The starting design is a 125-residue nanobody modelled against a VRR-NUC domain-containing protein from Hyphomicrobiales.

Target sequence: MATPRRIPEWRLQHAAIKALFQARKEGMALRYAASMNAGLRSPRDRAIAKATGMAAGEPDLNIYLPKGRLLQIEYKTEDGELSSEQIDAHAEILDLGFPPVAVVVAKDEDDAANQTLKLVRQRIQDIQ

Starting nanobody: EVQLVESGGGLVQPGGSLRLSCAASGVTSNRYNVGWFRQAPGKGREFVATHSVRGGSDRTNYADSVKGRFTISRDNAGNSVYLQMNSLRAEDTAVYYCLFWNLTKRPGVDNYAYWGQGTQVTVSS

The two are predicted to dock like this:
Amino acid sequence: MATPRRIPEWRLQHAAIKALFQARKEGMALRYAASMNAGLRSPRDRAIAKATGMAAGEPDLNIYLPKGRLLQIEYKTEDGELSSEQIDAHAEILDLGFPPVAVVVAKDEDDAANQTLKLVRQRIQDIQ
Amino acid sequence: EVQLVESGGGLVQPGGSLRLSCAASGVTSNRYNVGWFRQAPGKGREFVATHSVRGGSDRTNYADSVKGRFTISRDNAGNSVYLQMNSLRAEDTAVYYCLFWNLTKRPGVDNYAYWGQGTQVTVSS
């Protein structure tokens, strides 16, 4: 019997990306790009990222969908918290007239992948 | 859980008025922000109006295309939200959805957002 382990948030996002990669290969009309806010950077690389527009609180993942639509996702563990920067960014995005950033609270990698694909399929169905 | 039911849609002539209602059941907190979005056929959901509380202050925001014509309101208990739509135009034709959401640190404990099922508004001669 495996002992419970804490799953870091990046593994939730990684599982979601693997699922999106496969769905795209199978013909789903989407494009995804991560903001990579959690990556380790040298002081120089961090300064360059900030100088070129990396924003605190930006959602983890942007998914581009047909008819010019955007799905934005934040990944969290079950006990994860949104930072004040994330809360402010999510509120600002909504104030600009975008749909709310989807917060995927997931217990493990499979759950994160399944919820992500469900959101994508729902957004695609809303277009039709 | 929280369920949202929109009502008040229908067919109306250009220049007419409609009042949409959204009733929430299962709400256990008065901390929800509220809003309206709409979706025309073949398009994504577009922002219409929100009523939110940030930093202890109430805020209302409107899409430029509806300012001066639409008014969002909510009842004192916060369990219902309304959209008064005046001077309706053909481009207002869409399914209108209400939205309740929290901006919270702990989304796994407090649910983040709920959407209604939608009510059709058709503006046509």

Residues are numbered sequentially along each chain, not by an antibody scheme. All structures and binding outcomes here are computed predictions, and none is measured in an assay.

The nanobody lays CDR3 along a target helix and the neighbouring loops and strand. Its Trp101 and Leu103 rest on the helix at Leu94 and Ala91, while its Pro107 sits against the target's Leu82, Val103 and Val105. From CDR2, Arg54 forms salt bridges with the helix's Asp88 and Asp95. The framework joins in too, with Phe37, Phe47 and Trp115 covering the target loop from Gly97 to Pro100.

## Round 1: T104I

The first substitution is T104I, and predicted binding is diminished by it. Thr104 in CDR3 only grazes the target's Leu82 and Ile87. Isoleucine trades its hydroxyl for more hydrocarbon, but the variant cannot be placed reliably on the target, so the cause is unclear.

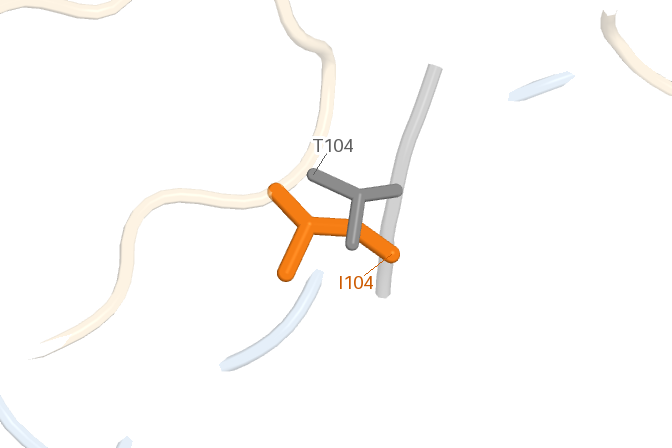
T104I, with the old side chain in gray and the new one in orange; target residues, blue in these close-ups, are too distant to appear here. Here and below, any dashes link polar atoms that lie close in one sampled model; the discussion ignores those that don't recur across predictions.

## Round 2: K105R/Y112F

With K105R/Y112F applied, binding is expected to be reduced. In CDR3, Lys105 makes a backbone-to-backbone hydrogen bond with the target's Leu82, and Tyr112 hydrogen-bonds to the target's His90 while leaning on Val103. Arginine could keep the backbone bond, whereas phenylalanine has no hydroxyl to offer His90. That is a plausible cost, but no dependable pose emerges and neither substitution is tested alone.

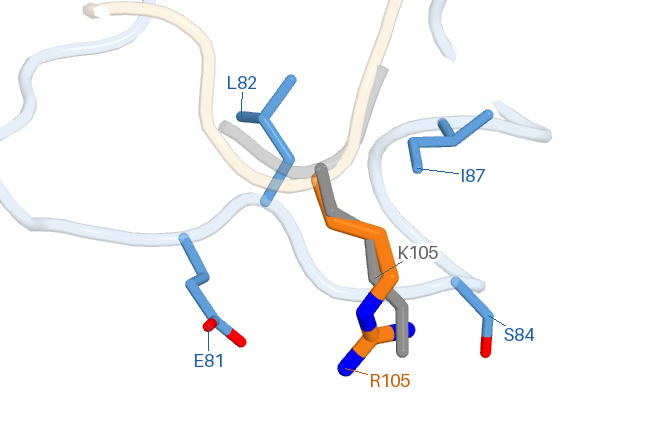
K105R beside the target's Glu81, Leu82, Ser84 and Ile87.

## Round 3: R54Y/P107V

As a result of R54Y/P107V, predicted affinity is lost. Tyrosine cannot reproduce the nanobody's Arg54 salt bridges to the acidic helix. Valine stays hydrophobic, but lacks the ring with which Pro107 stiffens CDR3 over the target's Leu82, Val103 and Val105. Either could matter, and the modelled complex is too uncertain to tell.

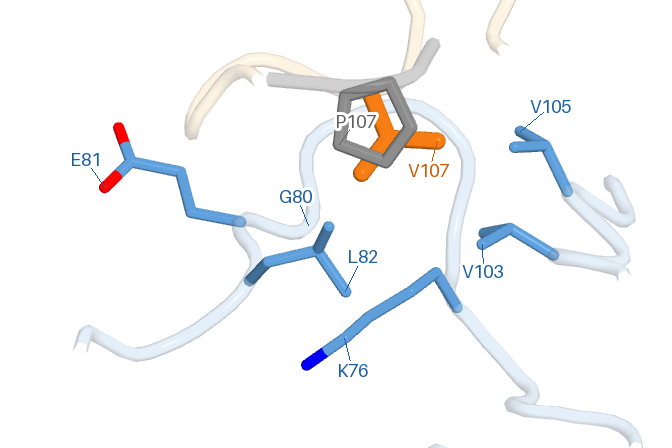
P107V among the target's Lys76, Gly80, Glu81, Leu82, Val103 and Val105.

## Round 4: R59V

Next comes R59V, which weakens modelled binding. Arg59 in CDR2 makes only glancing contact with the target's Asp95, and the valine variant finds no convincing placement. Removing a positive charge near an acidic surface may hurt even without a steady salt bridge.

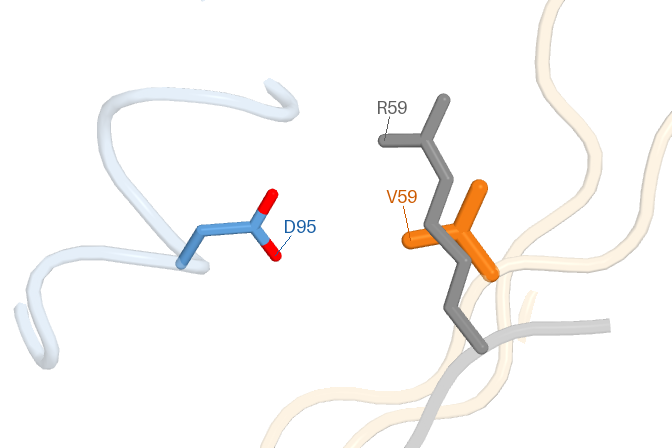
R59V near the target's Asp95.

## Round 5: L103T/G108Y

With L103T/G108Y in place, predicted binding falls. Threonine is shorter and more polar than the CDR3 leucine that covers the target's Ala91. Tyrosine adds a large ring where Gly108 just brushes the target's Glu78 and Val105. Lost packing and crowding are both possible, though there is no trustworthy pose to check.

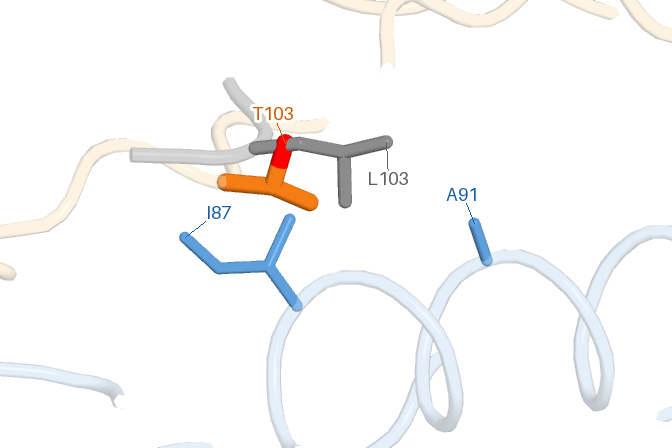
L103T facing the target's Ile87 and Ala91.

## Round 6: L99I/G108D

Following L99I/G108D, computed affinity drops, again without a well-defined complex. Isoleucine moves the branch point of the CDR3 side chain that rests on the target's Pro100, and aspartate brings a negative charge near the target's Glu78. Both replacements of Gly108 appear in weaker designs, which may mean the loop needs glycine, but each comes with another substitution.

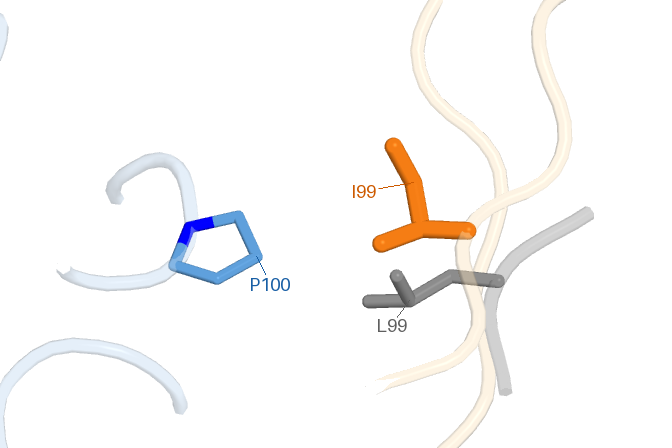
L99I next to the target's Pro100.

## Round 7: T50N/W101M

Here T50N/W101M is examined, and predicted binding is enhanced by it. Thr50 in CDR2 has no lasting contact, whereas Asn50 hydrogen-bonds to the backbone of the target's Leu94. In CDR3, Met101 keeps tryptophan's contact with Leu94 and also reaches the target's Pro100, perhaps because a flexible chain fits between them better than a rigid ring.

Elsewhere, the nanobody's Lys105 settles against the target's Ile87, and its Arg45 loses a salt bridge to Asp126. Both substitutions carry forward in the best design so far.

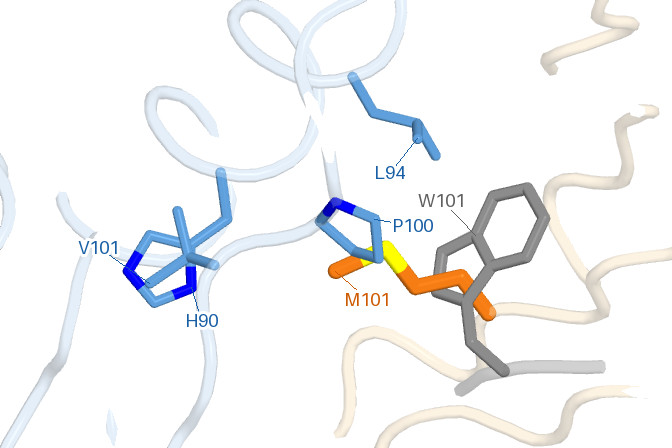
W101M with the target's His90, Leu94, Pro100 and Val101.

## Round 8: S29F/N50T

With S29F/N50T applied, predicted binding is roughly maintained. Position 29 in CDR1 makes no steady contact as either residue. The restored Thr50 touches the target's Leu94 in place of the hydrogen bond, and framework Asn61 picks up a bond to the backbone of the target's Asp95. This hints that Met101 matters more than Asn50 in the previous round, although S29F clouds the comparison. Neither substitution is kept.

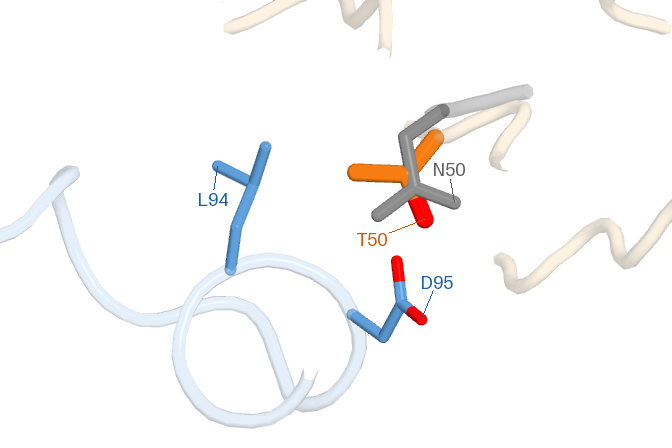
N50T beside the target's Leu94 and Asp95.

## Round 9: T104F

As a result of T104F, modelled affinity is lost. Where threonine skims the target's Leu82 and Ile87, phenylalanine skims only Leu82, and the nanobody's neighbouring Lys105 comes off Ile87. The larger hydrophobe seems to disturb the loop without finding a surface to bury itself against.

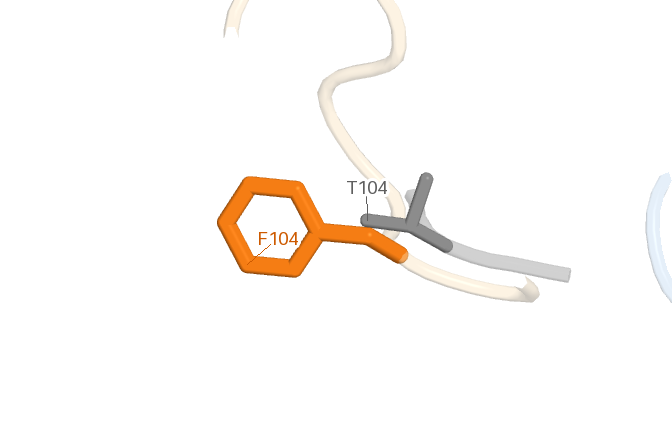
T104F, with no target residue near enough to be drawn.

## Round 10: N33S/R106K

This round tests N33S/R106K, and predicted binding improves. The substituted residues show little difference themselves. In CDR1, Asn33 lightly touches the target's Ala91 and Leu94, and Ser33 only Leu94. In CDR3, Lys106 lies against the target's Glu81 just as arginine does.

The shifts are elsewhere: the nanobody's Arg31 gains a salt bridge with the target's Asp88, and its Asn50 switches from the Leu94 backbone to Asp95. The smaller serine may let nearby residues approach the helix, but the credit cannot be divided. The pair joins the best design so far.

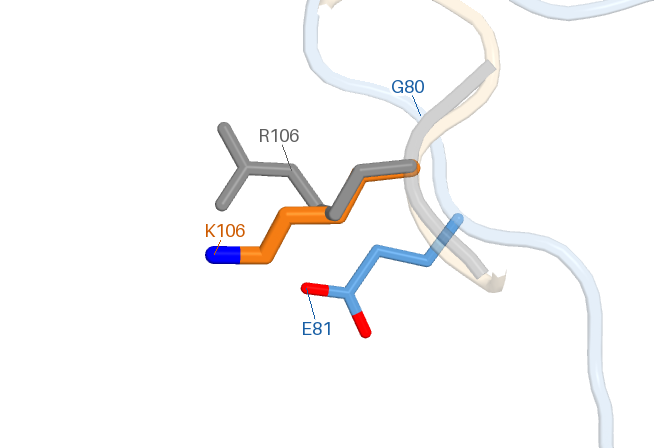
R106K alongside the target's Gly80 and Glu81.

## Round 11: S52R

With S52R applied, binding is expected to be enhanced. Ser52 in CDR2 hydrogen-bonds to the target's Asp95. Arginine forms a salt bridge with it and lays its long chain over Ala91 and Asp95, while the nanobody's Asn61 gains a hydrogen bond to the same aspartate.

The nanobody's Arg54 gives up its Ala91 contact and its Asp95 salt bridge, so this is partly a handover. Position 52 appears the better place from which to supply that charge and packing, and S52R is carried forward.

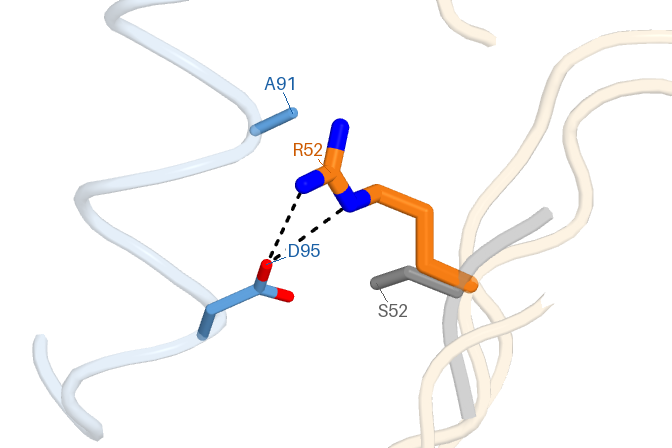
S52R against the target's Ala91 and Asp95.

## Round 12: L103M/K105A

As a result of L103M/K105A, predicted affinity declines. Met103 covers the target's Ile87 and Ala91, as leucine does in the best design so far. Ala105, however, holds neither lysine's contact with Ile87 nor its backbone bond to Leu82, and the nanobody's Pro107 also leaves Leu82. Alanine has the same backbone groups, so the lysine side chain may be what positions this stretch of CDR3.

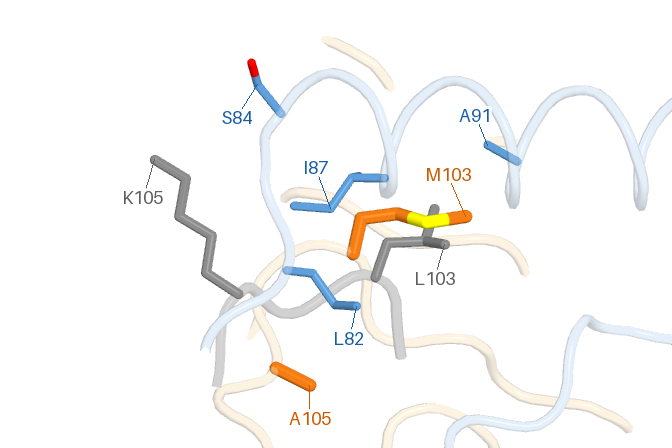
L103M/K105A with the target's Leu82, Ser84, Ile87 and Ala91.

## Round 13: L103M

Here L103M is examined alone, and computed binding is diminished by it. Methionine still meets the target's Ile87 and Ala91, and framework Phe37 even gains contact with the target's Phe98, so the contacts do not explain the decline. Leucine's branched, less flexible shape may simply fit better. It follows that K105A cannot be assumed to cause the whole loss in the previous round.

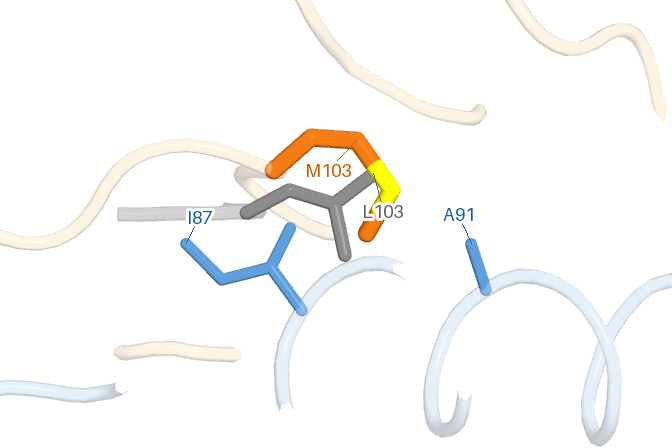
L103M over the target's Ile87 and Ala91.

## Round 14: L103M/T104I

With L103M/T104I in place, predicted binding is reduced. Met103 keeps the same partners, and the nanobody's Phe37 again reaches the target's Phe98. Ile104 stays as marginal to the target's Leu82 and Ile87 as threonine is, while the nanobody's Lys105 loses Ile87. That loss also appears with T104F but not with L103M alone, suggesting that larger hydrophobes at 104 unsettle their neighbour.

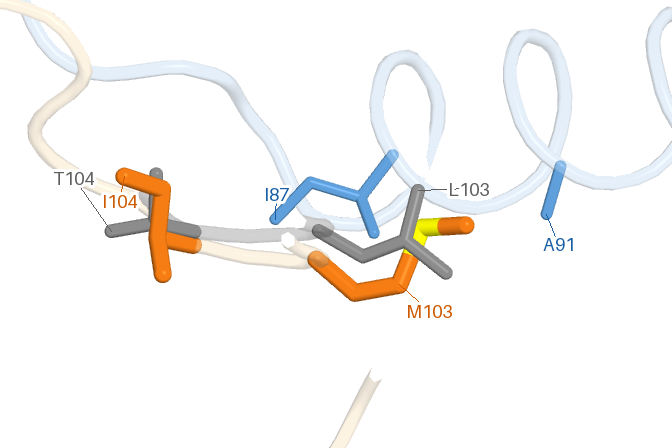
L103M/T104I near the target's Ile87 and Ala91.

## Round 15: R52L/M101L

As a result of R52L/M101L, predicted affinity falls sharply. Leu52 touches the target's Leu94 and Asp95 but cannot form arginine's salt bridge. Leu101 keeps the target's Leu94 and Pro100 but misses His90, which methionine reaches in the best design so far.

The surrounding network frays as well. The nanobody's Arg31 loses its salt bridge to Asp88, Asn61 no longer rests on Asp95, and Asn50 retreats from Asp95 to the Leu94 backbone. A renewed contact between its Phe37 and the target's Phe98 does not compensate. Putting a hydrophobe against a carboxylate is a likely cost, though M101L may contribute.

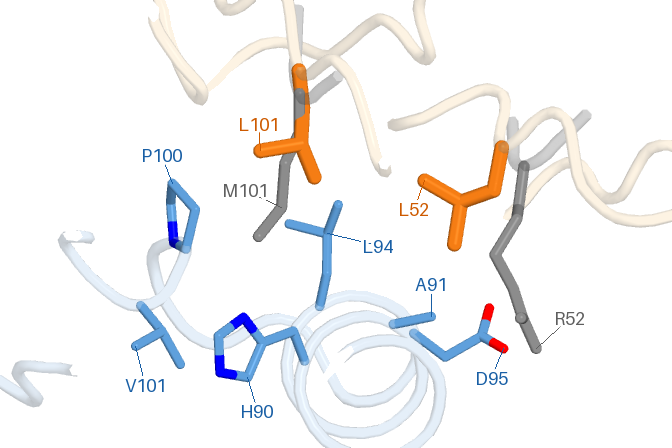
R52L/M101L around the target's His90, Ala91, Leu94, Asp95, Pro100 and Val101.

## Round 16: K106F

Here the substitution is K106F, and predicted binding is essentially unaffected. Phenylalanine lies against the target's Glu81 much as lysine does, which suggests this CDR3 contact depends little on charge. The best design so far keeps Lys106.

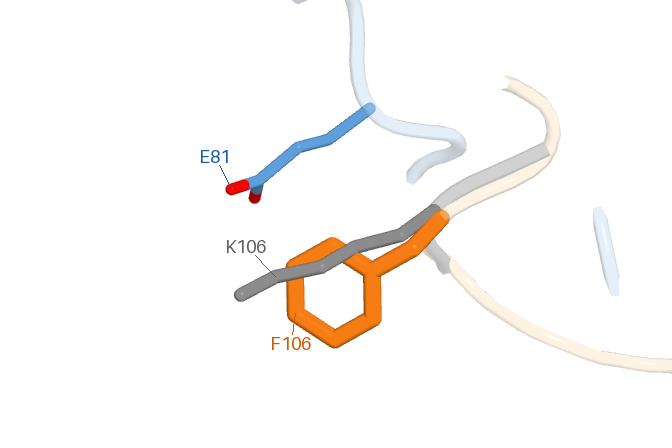
K106F beside the target's Glu81.

## What the target wants

The best design overall comes from round 11 and carries N33S/T50N/S52R/W101M/R106K. Its predicted binding is far better than that of the starting design, although confidence in the modelled interface is only moderate.

Final nanobody: EVQLVESGGGLVQPGGSLRLSCAASGVTSNRYSVGWFRQAPGKGREFVANHRVRGGSDRTNYADSVKGRFTISRDNAGNSVYLQMNSLRAEDTAVYYCLFMNLTKKPGVDNYAYWGQGTQVTVSS

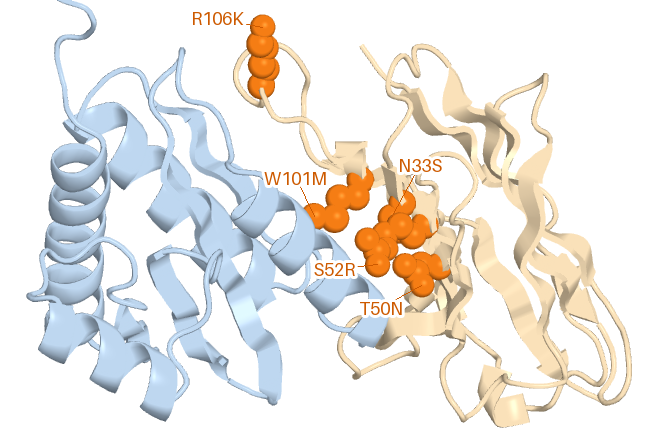
The final complex, with the target in pale blue, the nanobody in pale orange and side chains that differ from the start as orange spheres.

The predictions favor positive charge and hydrogen-bond donors facing the acidic residues of the target helix. Nanobody Arg52, supported by Asn50 and Asn61, engages Asp95, while Arg31 pairs with Asp88. Arg52 has the clearest support, since it improves predicted binding as a single substitution.

On the hydrophobic surface, shape seems to count for more than bulk. The models favor a flexible Met101 across the target's His90, Leu94 and Pro100, and a branched Leu103 on Ile87 and Ala91. The nanobody's Phe37, Phe47, Leu99 and Trp115 cover the patch from Leu94 to Pro100. Its Lys105, Pro107 and Tyr112 hold the region around the target's Leu82, with Tyr112 also bonding to His90, while position 106 accepts either lysine or phenylalanine.

The predictions argue against larger hydrophobes at nanobody position 104, methionine at 103 and valine in place of Arg59. Replacing Arg52 with a hydrophobe, shortening Lys105 or adding a side chain at Gly108 also looks unfavorable, though that evidence comes only from paired substitutions.